# Mutating a nanobody against a CARD domain-containing protein

Target sequence: ELKSKGKENKQKDKNIHFVECHRAALINRVSETGAILDKLREKDLISDENYDNVRGFKTTRNQMREILKIVTTKKGKDALYEILKGMKSLRPLMSELQGSQ

Starting nanobody (VHH): EVQLVESGGGLVQPGGSLRLSCAASGSIRSFPMAAWYRQAPGKGRELVAGITNTGGTNYADSVKGRFTISRDNAKNTLYLQMNSLRPEDTAVYYCAFEQPGPSEPHVTIYWGQGTLVTVSS

The two are predicted to dock like this:
């Protein structure tokens, strides 16, 4: 039943990665997918084939969905986070999703 | 730390509406992001809708145009208005409040216990 305290899931999860937690926001609100792809290839986190395939999608939303399918390891997700954090055009979004502290 | 209690689930016919509520034990203004998730039998938990403390919203493609997330900071309550319900919306719905985790790039999520929504004729 769902009314028990201390059930299978804790009421608190501490280790959720930012890019997984905010998947929907990234898909819907990030248009800079080309730049993100370029930086991922620069870091050898995406193959040339995957780069080309993602670039072939017509919308930035579909491109972001594909980026998130490719970037699944902790190292890949950390790199994506650092790329997002370093892009000036995304500063308002990143600040909003992380809070104003 | 916050305790969360969902309510408003139940049995509803296809095409019907439900309004879910999530009451928090403390102020929700300090959480940058609040969200509803759902988990259907045999499936993973998925994001349904999110709302930031500045009012920005995000929706899963499957619920866009049918569901509306809102928050009332004065009542410390998160809401999900679900219209045009379909059998595939059947799931346990969980509210969640999110804050920066103990280290970048991680996030801490506080969960409610869930409320069951069943959509069937």
């Amino acid at each position: 039943e769902l009314k028990s305290k201390g059930k299978e899931n804790k009421q608190k999860d501490k280790n959720i990665h930012f890019v997984e937690c905010h998947r929907a926001a990234l898909i819907n609100r990030v248009s800079e997918t080309g730049a993100i792809l370029d930086k991922l290839r620069e870091k050898d986190l995406i193959s040339d084939e995957n780069y080309d395939n993602v670039r072939g999608f017509k919308t930035t939303r579909n491109q972001m969905r594909e980026i998130l399918k490719i970037v699944t390891t902790k190292k890949g997700k950390d790199a994506l986070y650092e790329i997002l954090k370093g892009m000036k055009s995304l500063r308002p979004l990143m600040s909003e999703l992380q809070g104003s502290q | 730390e916050v305790q969360l209690v969902e309510s408003g689930g139940g049995l509803v016919q296809p095409g019907g509406s439900l309004r879910l509520s999530c009451a928090a034990s403390g102020s929700i203004r300090s959480f940058p992001m609040a969200a509803w998730y759902r988990q259907a039998p045999g499936k993973g938990r998925e994001l349904v809708a999110g709302i930031t403390n500045t009012g920005g919203t995000n929706y899963a493609d499957s619920v866009k145009g049918r569901f509306t997330i809102s928050r009332d900071n004065a009542k410390n309550t998160l809401y999900l208005q679900m219209n045009s319900l379909r059998p595939e919306d059947t799931a346990v719905y969980y509210c969640a409040f999110e804050q920066p985790g103990p280290s970048e790039p991680h996030v801490t999520i506080y969960w409610g216990q869930g409320t069951l929504v069943t959509v069937s004729s």

The target was a CARD domain-containing protein from Percomorphaceae, possibly a single domain of it. Every structure and binding outcome here came from computation rather than experiment. Residues are numbered sequentially along each chain, not by an antibody scheme.

The binder's CDR3 ran alongside target residues Lys12 to Phe18, pairing backbone to backbone, and reached helical target residues Tyr81 and Lys85. CDR1 and CDR2 faced the target around His22 to Ala25 and Glu96 to Gly99. A script chose the mutations, and each candidate was built on and compared with the baseline, the best design so far.

## 1. V107A and Y110R

The V107A, Y110R variant was predicted to engage the target far less strongly than the baseline did. In CDR3, Val107 had packed against target Cys21 and shared a backbone hydrogen bond with target Ile16, while binder Tyr110 had hydrogen-bonded to target Lys12. No reliable pose emerged, but alanine may have given up packing, and arginine may have repelled the lysine.

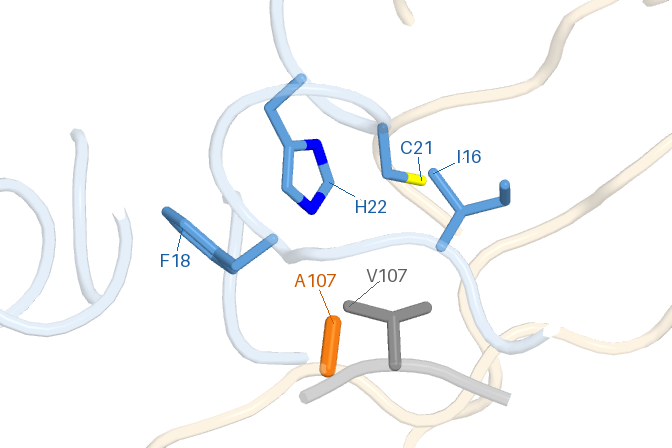
V107A, with the old side chain gray, the new one orange, and target Ile16, Phe18, Cys21 and His22 blue. These views use one predicted model apiece and draw its polar contacts as dashes; a bond that most other predictions lack is treated as absent in the text.

## 2. T108E and I109D

The computed outcome for T108E with I109D, against the baseline, was a large loss. In CDR3, Thr108 had rested on target Lys12, and Ile109 on target Ile16 while bonding to the backbone of target Asp13. The new contacts were uncertain, though aspartate plausibly suited neither the hydrophobic neighbor nor the acidic one.

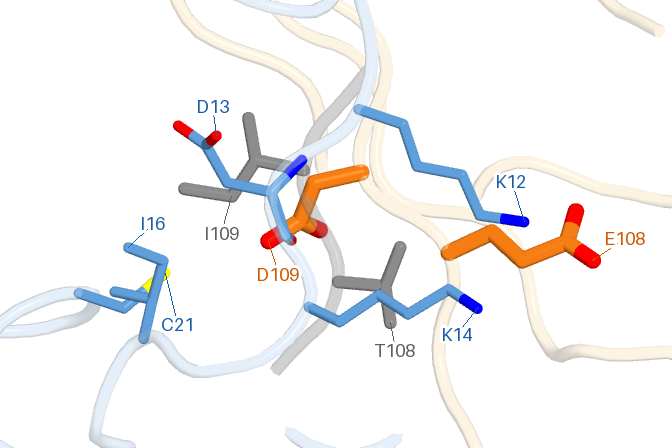
T108E and I109D laid onto the baseline pose, with target Lys12, Asp13 and Ile16.

## 3. N58W and Y110W

For N58W with Y110W, predicted binding was lower. CDR2 Asn58 had lain against target Ala24 and Ala25, and CDR3 Tyr110 against target Lys12. Either tryptophan might have been too bulky, but the candidate could not be placed well enough to tell.

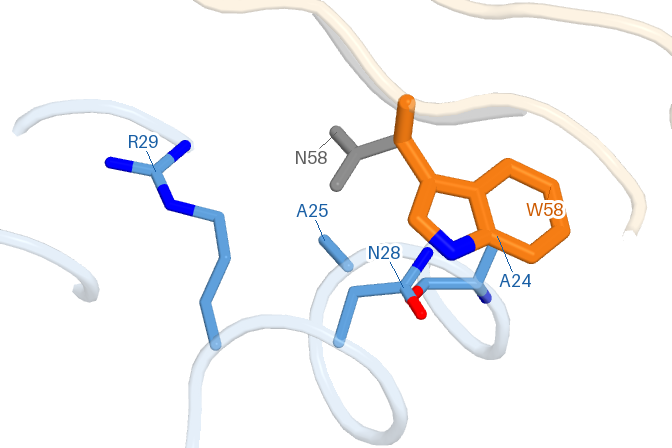
N58W laid onto the baseline pose, with target Ala24, Ala25, Asn28 and Arg29.

## 4. N58S and Y59H

Computed for N58S with Y59H, both in CDR2: weaker binding. Serine may have covered target Ala24 and Ala25 less well than asparagine, whereas binder Tyr59 had only grazed target Asn28. The pose was unresolved, and the pair did not separate the two effects.

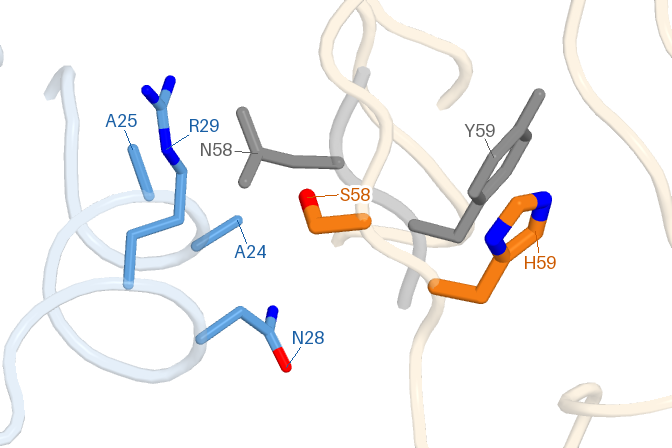
N58S and Y59H with target Ala24, Ala25, Asn28 and Arg29.

## 5. N58W and E104V

Next came N58W with E104V, which worsened modelled binding. CDR3 Glu104 had made a hydrogen bond to target Tyr81 and a salt bridge to target Lys85, despite the like charge of target Glu82 nearby. Valine's side chain could make neither bond. The geometry was uncertain, however, and the CDR2 tryptophan may also have contributed.

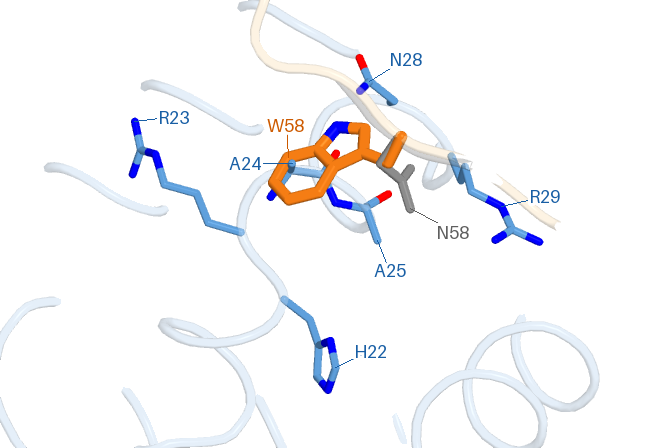
N58W laid onto the baseline pose, with target His22, Ala24, Ala25 and Asn28.

## 6. Y110D

Were the binder to take on Y110D, the expected result would be a loss of binding. No dependable pose was obtained. Aspartate could in principle have attracted target Lys12, so the loss suggested that the tyrosine's packing along that lysine was worth more than an opposite charge.

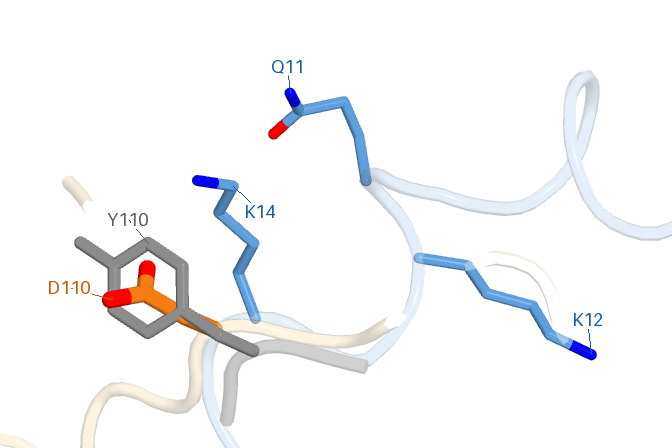
Y110D with target Gln11, Lys12 and Lys14.

## 7. P32Y and T108Y

The P32Y, T108Y variant was predicted to bind far less strongly than the baseline. CDR1 Pro32 had sat against target Gln98 and Gly99, and CDR3 Thr108 against target Lys12. One or both sites may have lacked room for an aromatic ring, although the model was too uncertain to show it.

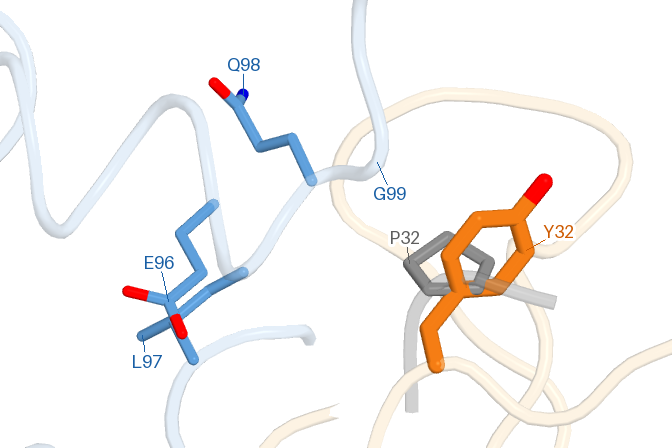
P32Y with target Glu96, Leu97, Gln98 and Gly99.

## 8. M33V and T52E

The modelled outcome for M33V with T52E was a large loss. CDR1 Met33 had touched target His22, and CDR2 Thr52 had hydrogen-bonded to target Glu96. The pose was unsettled, but the new glutamate may have repelled that acid, and valine may have fallen short of the histidine.

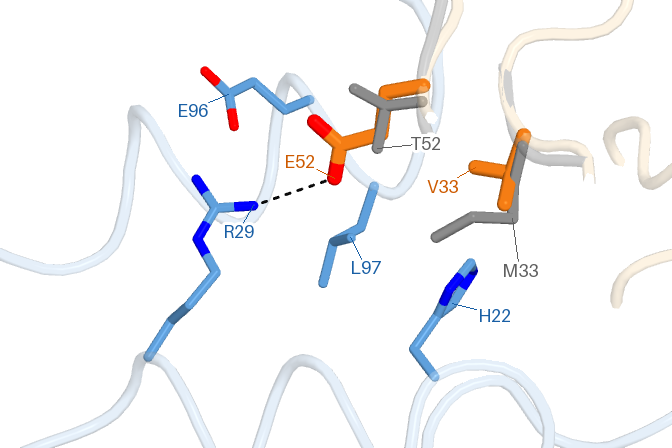
M33V and T52E with target His22, Arg29, Glu96 and Leu97.

## 9. T54Y

For T54Y, computed binding was lower. CDR2 Thr54 had hydrogen-bonded to target Glu96. Tyrosine holds its hydroxyl much farther from the backbone and probably could not reproduce that bond, though its placement remained unknown.

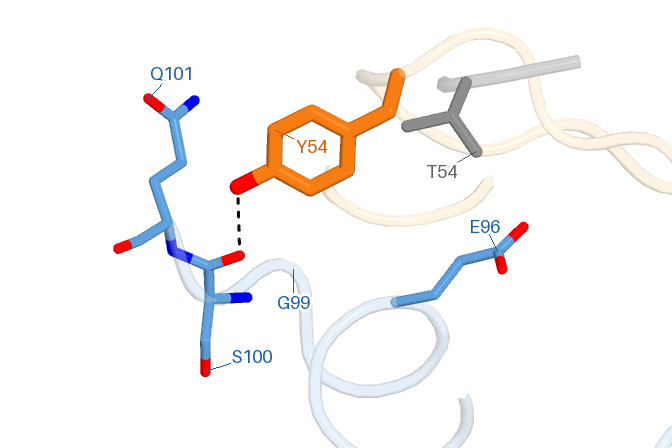
T54Y with target Glu96, Gly99, Ser100 and Gln101.

## 10. P32R and Y110S

Computed for P32R with Y110S: weaker binding. A long, charged side chain replaced the compact CDR1 proline beside target Gln98 and Gly99, and CDR3 lost the ring that had covered target Lys12. Either could have been costly, and no trustworthy pose distinguished them.

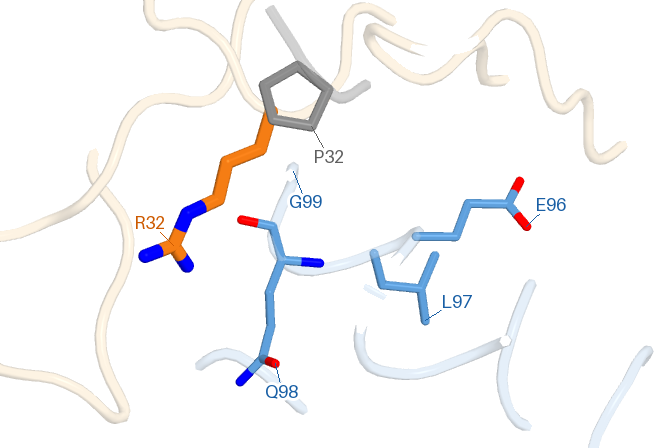
P32R with target Glu96, Leu97, Gln98 and Gly99.

## 11. G56M and P100I

This candidate carried G56M and P100I, which worsened predicted binding. CDR2 Gly56 had only brushed target Glu96, as had CDR3 Pro100 target Gln98. These faint contacts did not explain the result, and the new ones were undetermined. Replacing glycine and proline may have altered loop shape.

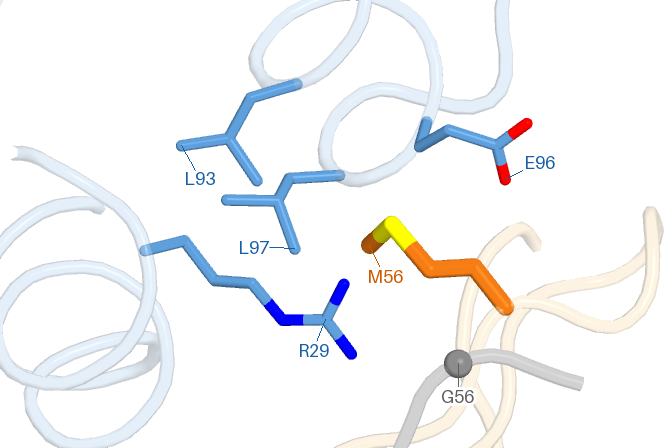
G56M with target Arg29, Leu93, Glu96 and Leu97.

## 12. Y110L

Were the binder to take on Y110L, predicted binding would be about the same. Leucine lost the hydrogen bond to target Lys12 but kept the packing, and binder Glu98 gained a hydrogen bond to target His22. Together with Y110D, this suggested that nonpolar bulk mattered more here than the hydroxyl. The mutation was not carried forward.

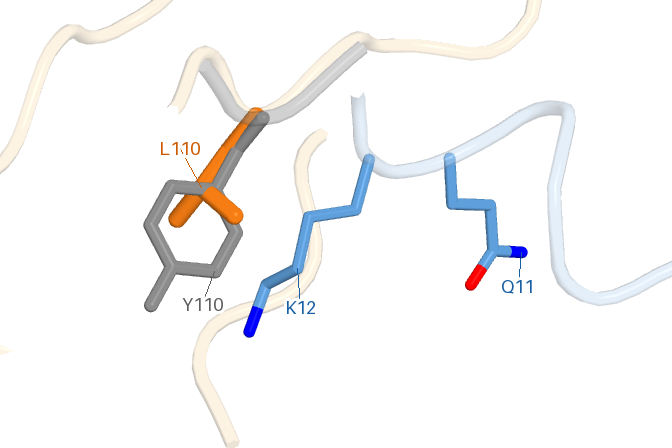
Y110L with target Gln11 and Lys12.

## 13. Y59H

The Y59H variant was predicted to engage the target less strongly than the baseline, and gave no clear pose. The marginal contact between CDR2 Tyr59 and target Asn28 did not explain this. The mutation could, however, have accounted for candidate 4's loss without N58S.

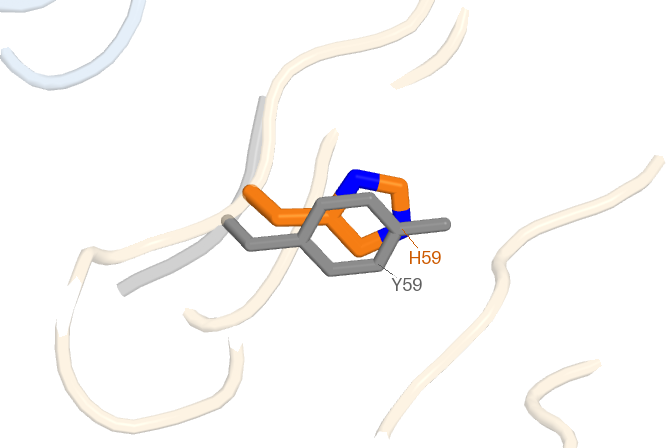
Y59H, with no target residue close enough to be drawn.

## 14. M33E and T52V

The computed outcome for M33E with T52V was a loss. In CDR2, valine lacked the threonine hydroxyl that had probably bonded to target Glu96, while in CDR1 a charge replaced the methionine against target His22. Without a reliable structure, both remained possible causes.

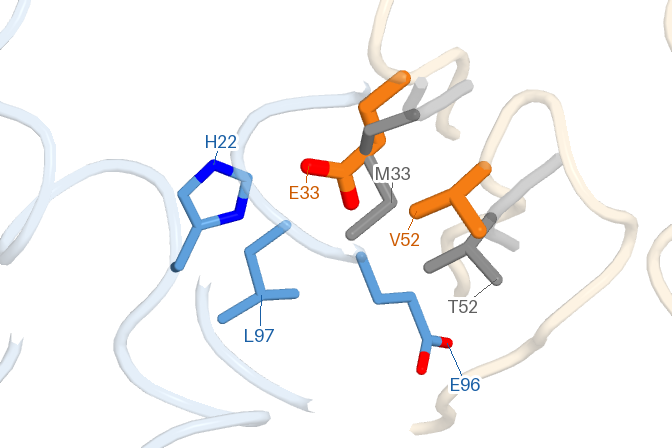
M33E and T52V with target His22, Glu96 and Leu97.

## 15. N58G and P100L

For N58G with P100L, modelled binding was lower. Glycine removed the CDR2 side chain facing target Ala24 and Ala25, and leucine may have loosened CDR3 near target Gln98. The arrangement was uncertain, and the starting design remained the baseline.

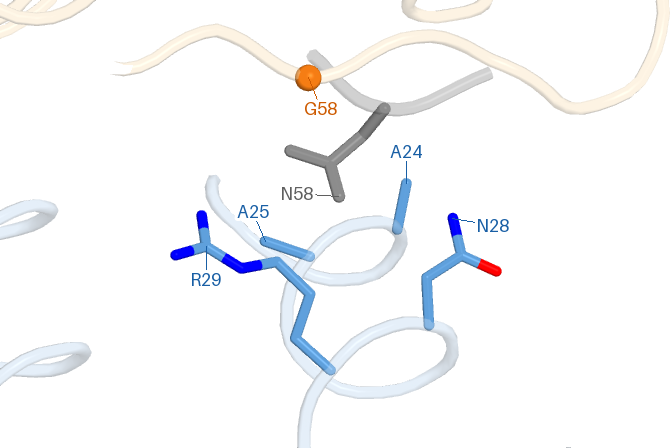
N58G with target Ala24, Ala25, Asn28 and Arg29.

## 16. P32I and T52Y

Computed for P32I with T52Y: much tighter binding. CDR1 Ile32 kept proline's contacts with target Gln98 and Gly99. CDR2 Tyr52 gave up the hydrogen bond to target Glu96, formed one to target His22, and packed across target His22, Glu96 and Leu97. Binder Thr54 also gained packing against target Glu96, and binder Glu98 a hydrogen bond to target His22.

The ring appeared to bridge two parts of the target that threonine could not span, although neither mutation was tested alone. Both entered the baseline.

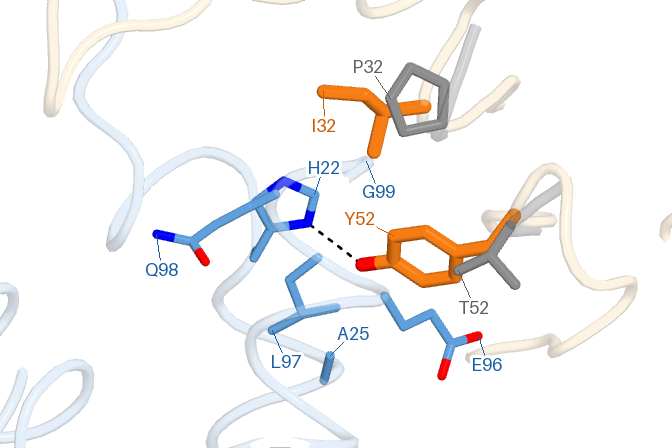
P32I and T52Y with target His22, Glu96, Leu97, Gln98 and Gly99.

## 17. P105Y

Next came P105Y, which improved predicted binding. CDR3 Tyr105 retained proline's backbone hydrogen bond with target Phe18 and its packing against target His17 and Tyr81. It also reached target Asp78 and Glu82, hydrogen-bonding to the latter, while binder Val107 gained contact with target Phe18. A hydroxyl-tipped ring seemed well suited to this aromatic and acidic surface. The mutation was carried forward.

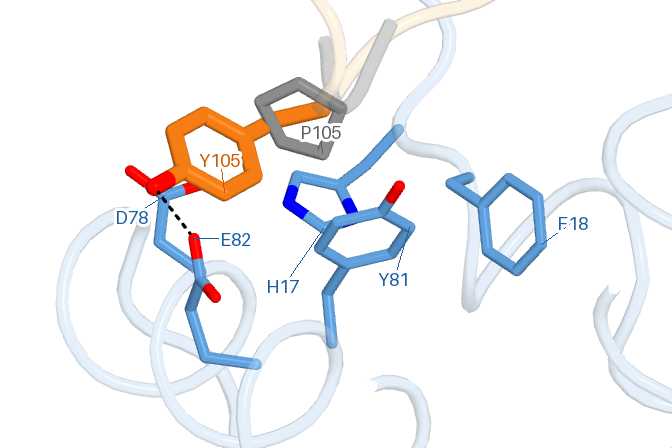
P105Y with target His17, Phe18, Asp78, Tyr81 and Glu82.

## 18. V107G

Were the binder to take on V107G, the expected result would be a large loss of binding. CDR3 Val107 had nestled among target Ile16, Phe18 and Cys21. The candidate could not be positioned reliably, but glycine presumably left this hydrophobic patch unfilled and loosened the paired backbone. Valine was retained.

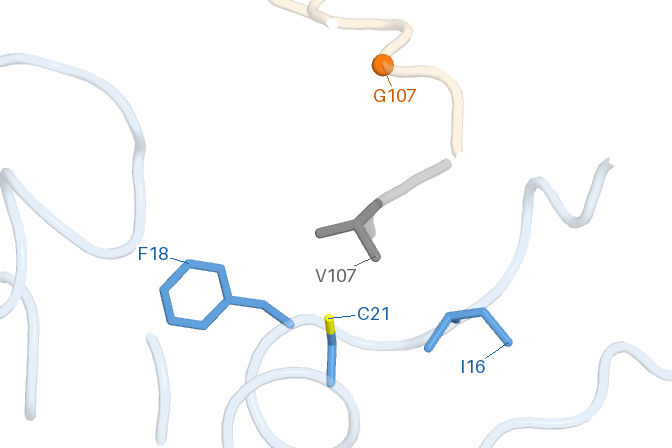
V107G laid onto the baseline pose, with target Ile16, Phe18 and Cys21.

## 19. N58Y and H106Y

The N58Y, H106Y variant was predicted to engage the target more strongly than the baseline did. CDR3 Tyr106 kept histidine's contacts with target Asn15, Ile16 and His17 and added target Lys74. CDR2 Tyr58 lay against target Ala24, whereas asparagine had touched target Ala25.

The pose shifted: binder Ile32 traded target Gly99 for Leu97, binder Thr54 reached target Gln101, and binder Pro102 met target Asn15. Binder Tyr52 lost its contacts with target His22, so that bridge was apparently dispensable in this pose. The rings' broader surfaces may have helped, but neither could be credited alone. Both were kept.

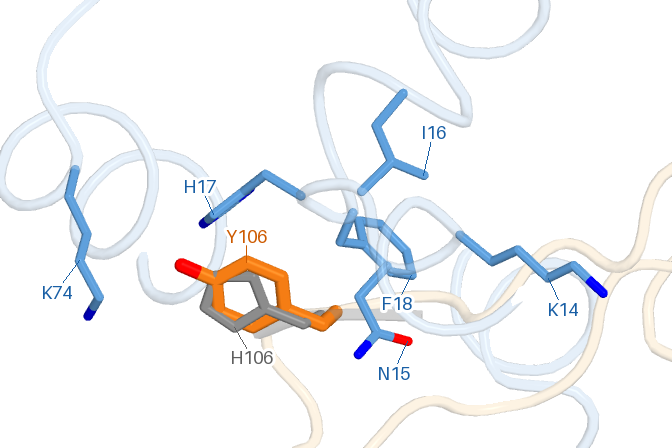
H106Y with target Asn15, Ile16, His17 and Lys74.

## The best design and what the target favored

The best design combined P32I, T52Y, N58Y, P105Y and H106Y. It was predicted to bind far better than the start, with a confidently modelled interface.

Final sequence: EVQLVESGGGLVQPGGSLRLSCAASGSIRSFIMAAWYRQAPGKGRELVAGIYNTGGTYYADSVKGRFTISRDNAKNTLYLQMNSLRPEDTAVYYCAFEQPGPSEYYVTIYWGQGTLVTVSS

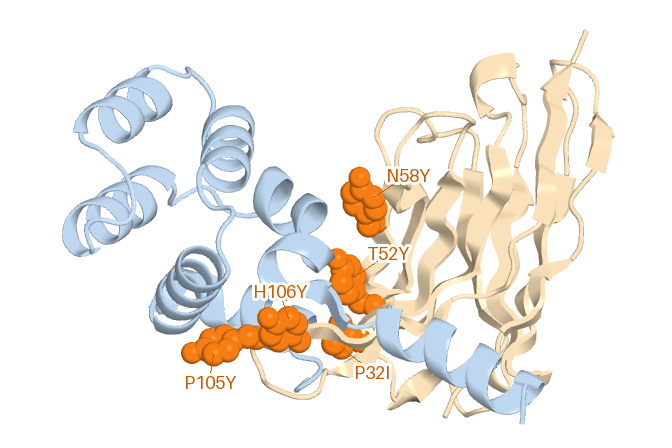
The whole final complex, with the target pale blue, the binder pale orange, and side chains that differ from the start as orange spheres.

The predictions favored a CDR3 whose backbone paired with the target through binder positions 105, 107 and 109, with hydrophobic Val107 and Ile109 covering the patch formed by target Ile16, Phe18 and Cys21. Tyrosine suited binder position 105, beside a Glu104 bonded to target Tyr81 and Lys85. At binder position 110, tyrosine and leucine served about equally in the starting design.

Around target Glu96 to Gln98, the predictions favored binder Ile32 together with Tyr52, and the short hydroxyl side chain of Thr54. Tyrosines at binder positions 58 and 106 were likewise supported only as a pair.

Single mutations argued against stripping binder Val107 of its side chain and against Y110D, T54Y and Y59H. Paired mutations cautioned, less directly, against acidic residues at binder positions 52 and 109, near target Glu96 and Asp13, and against tryptophan at binder position 58.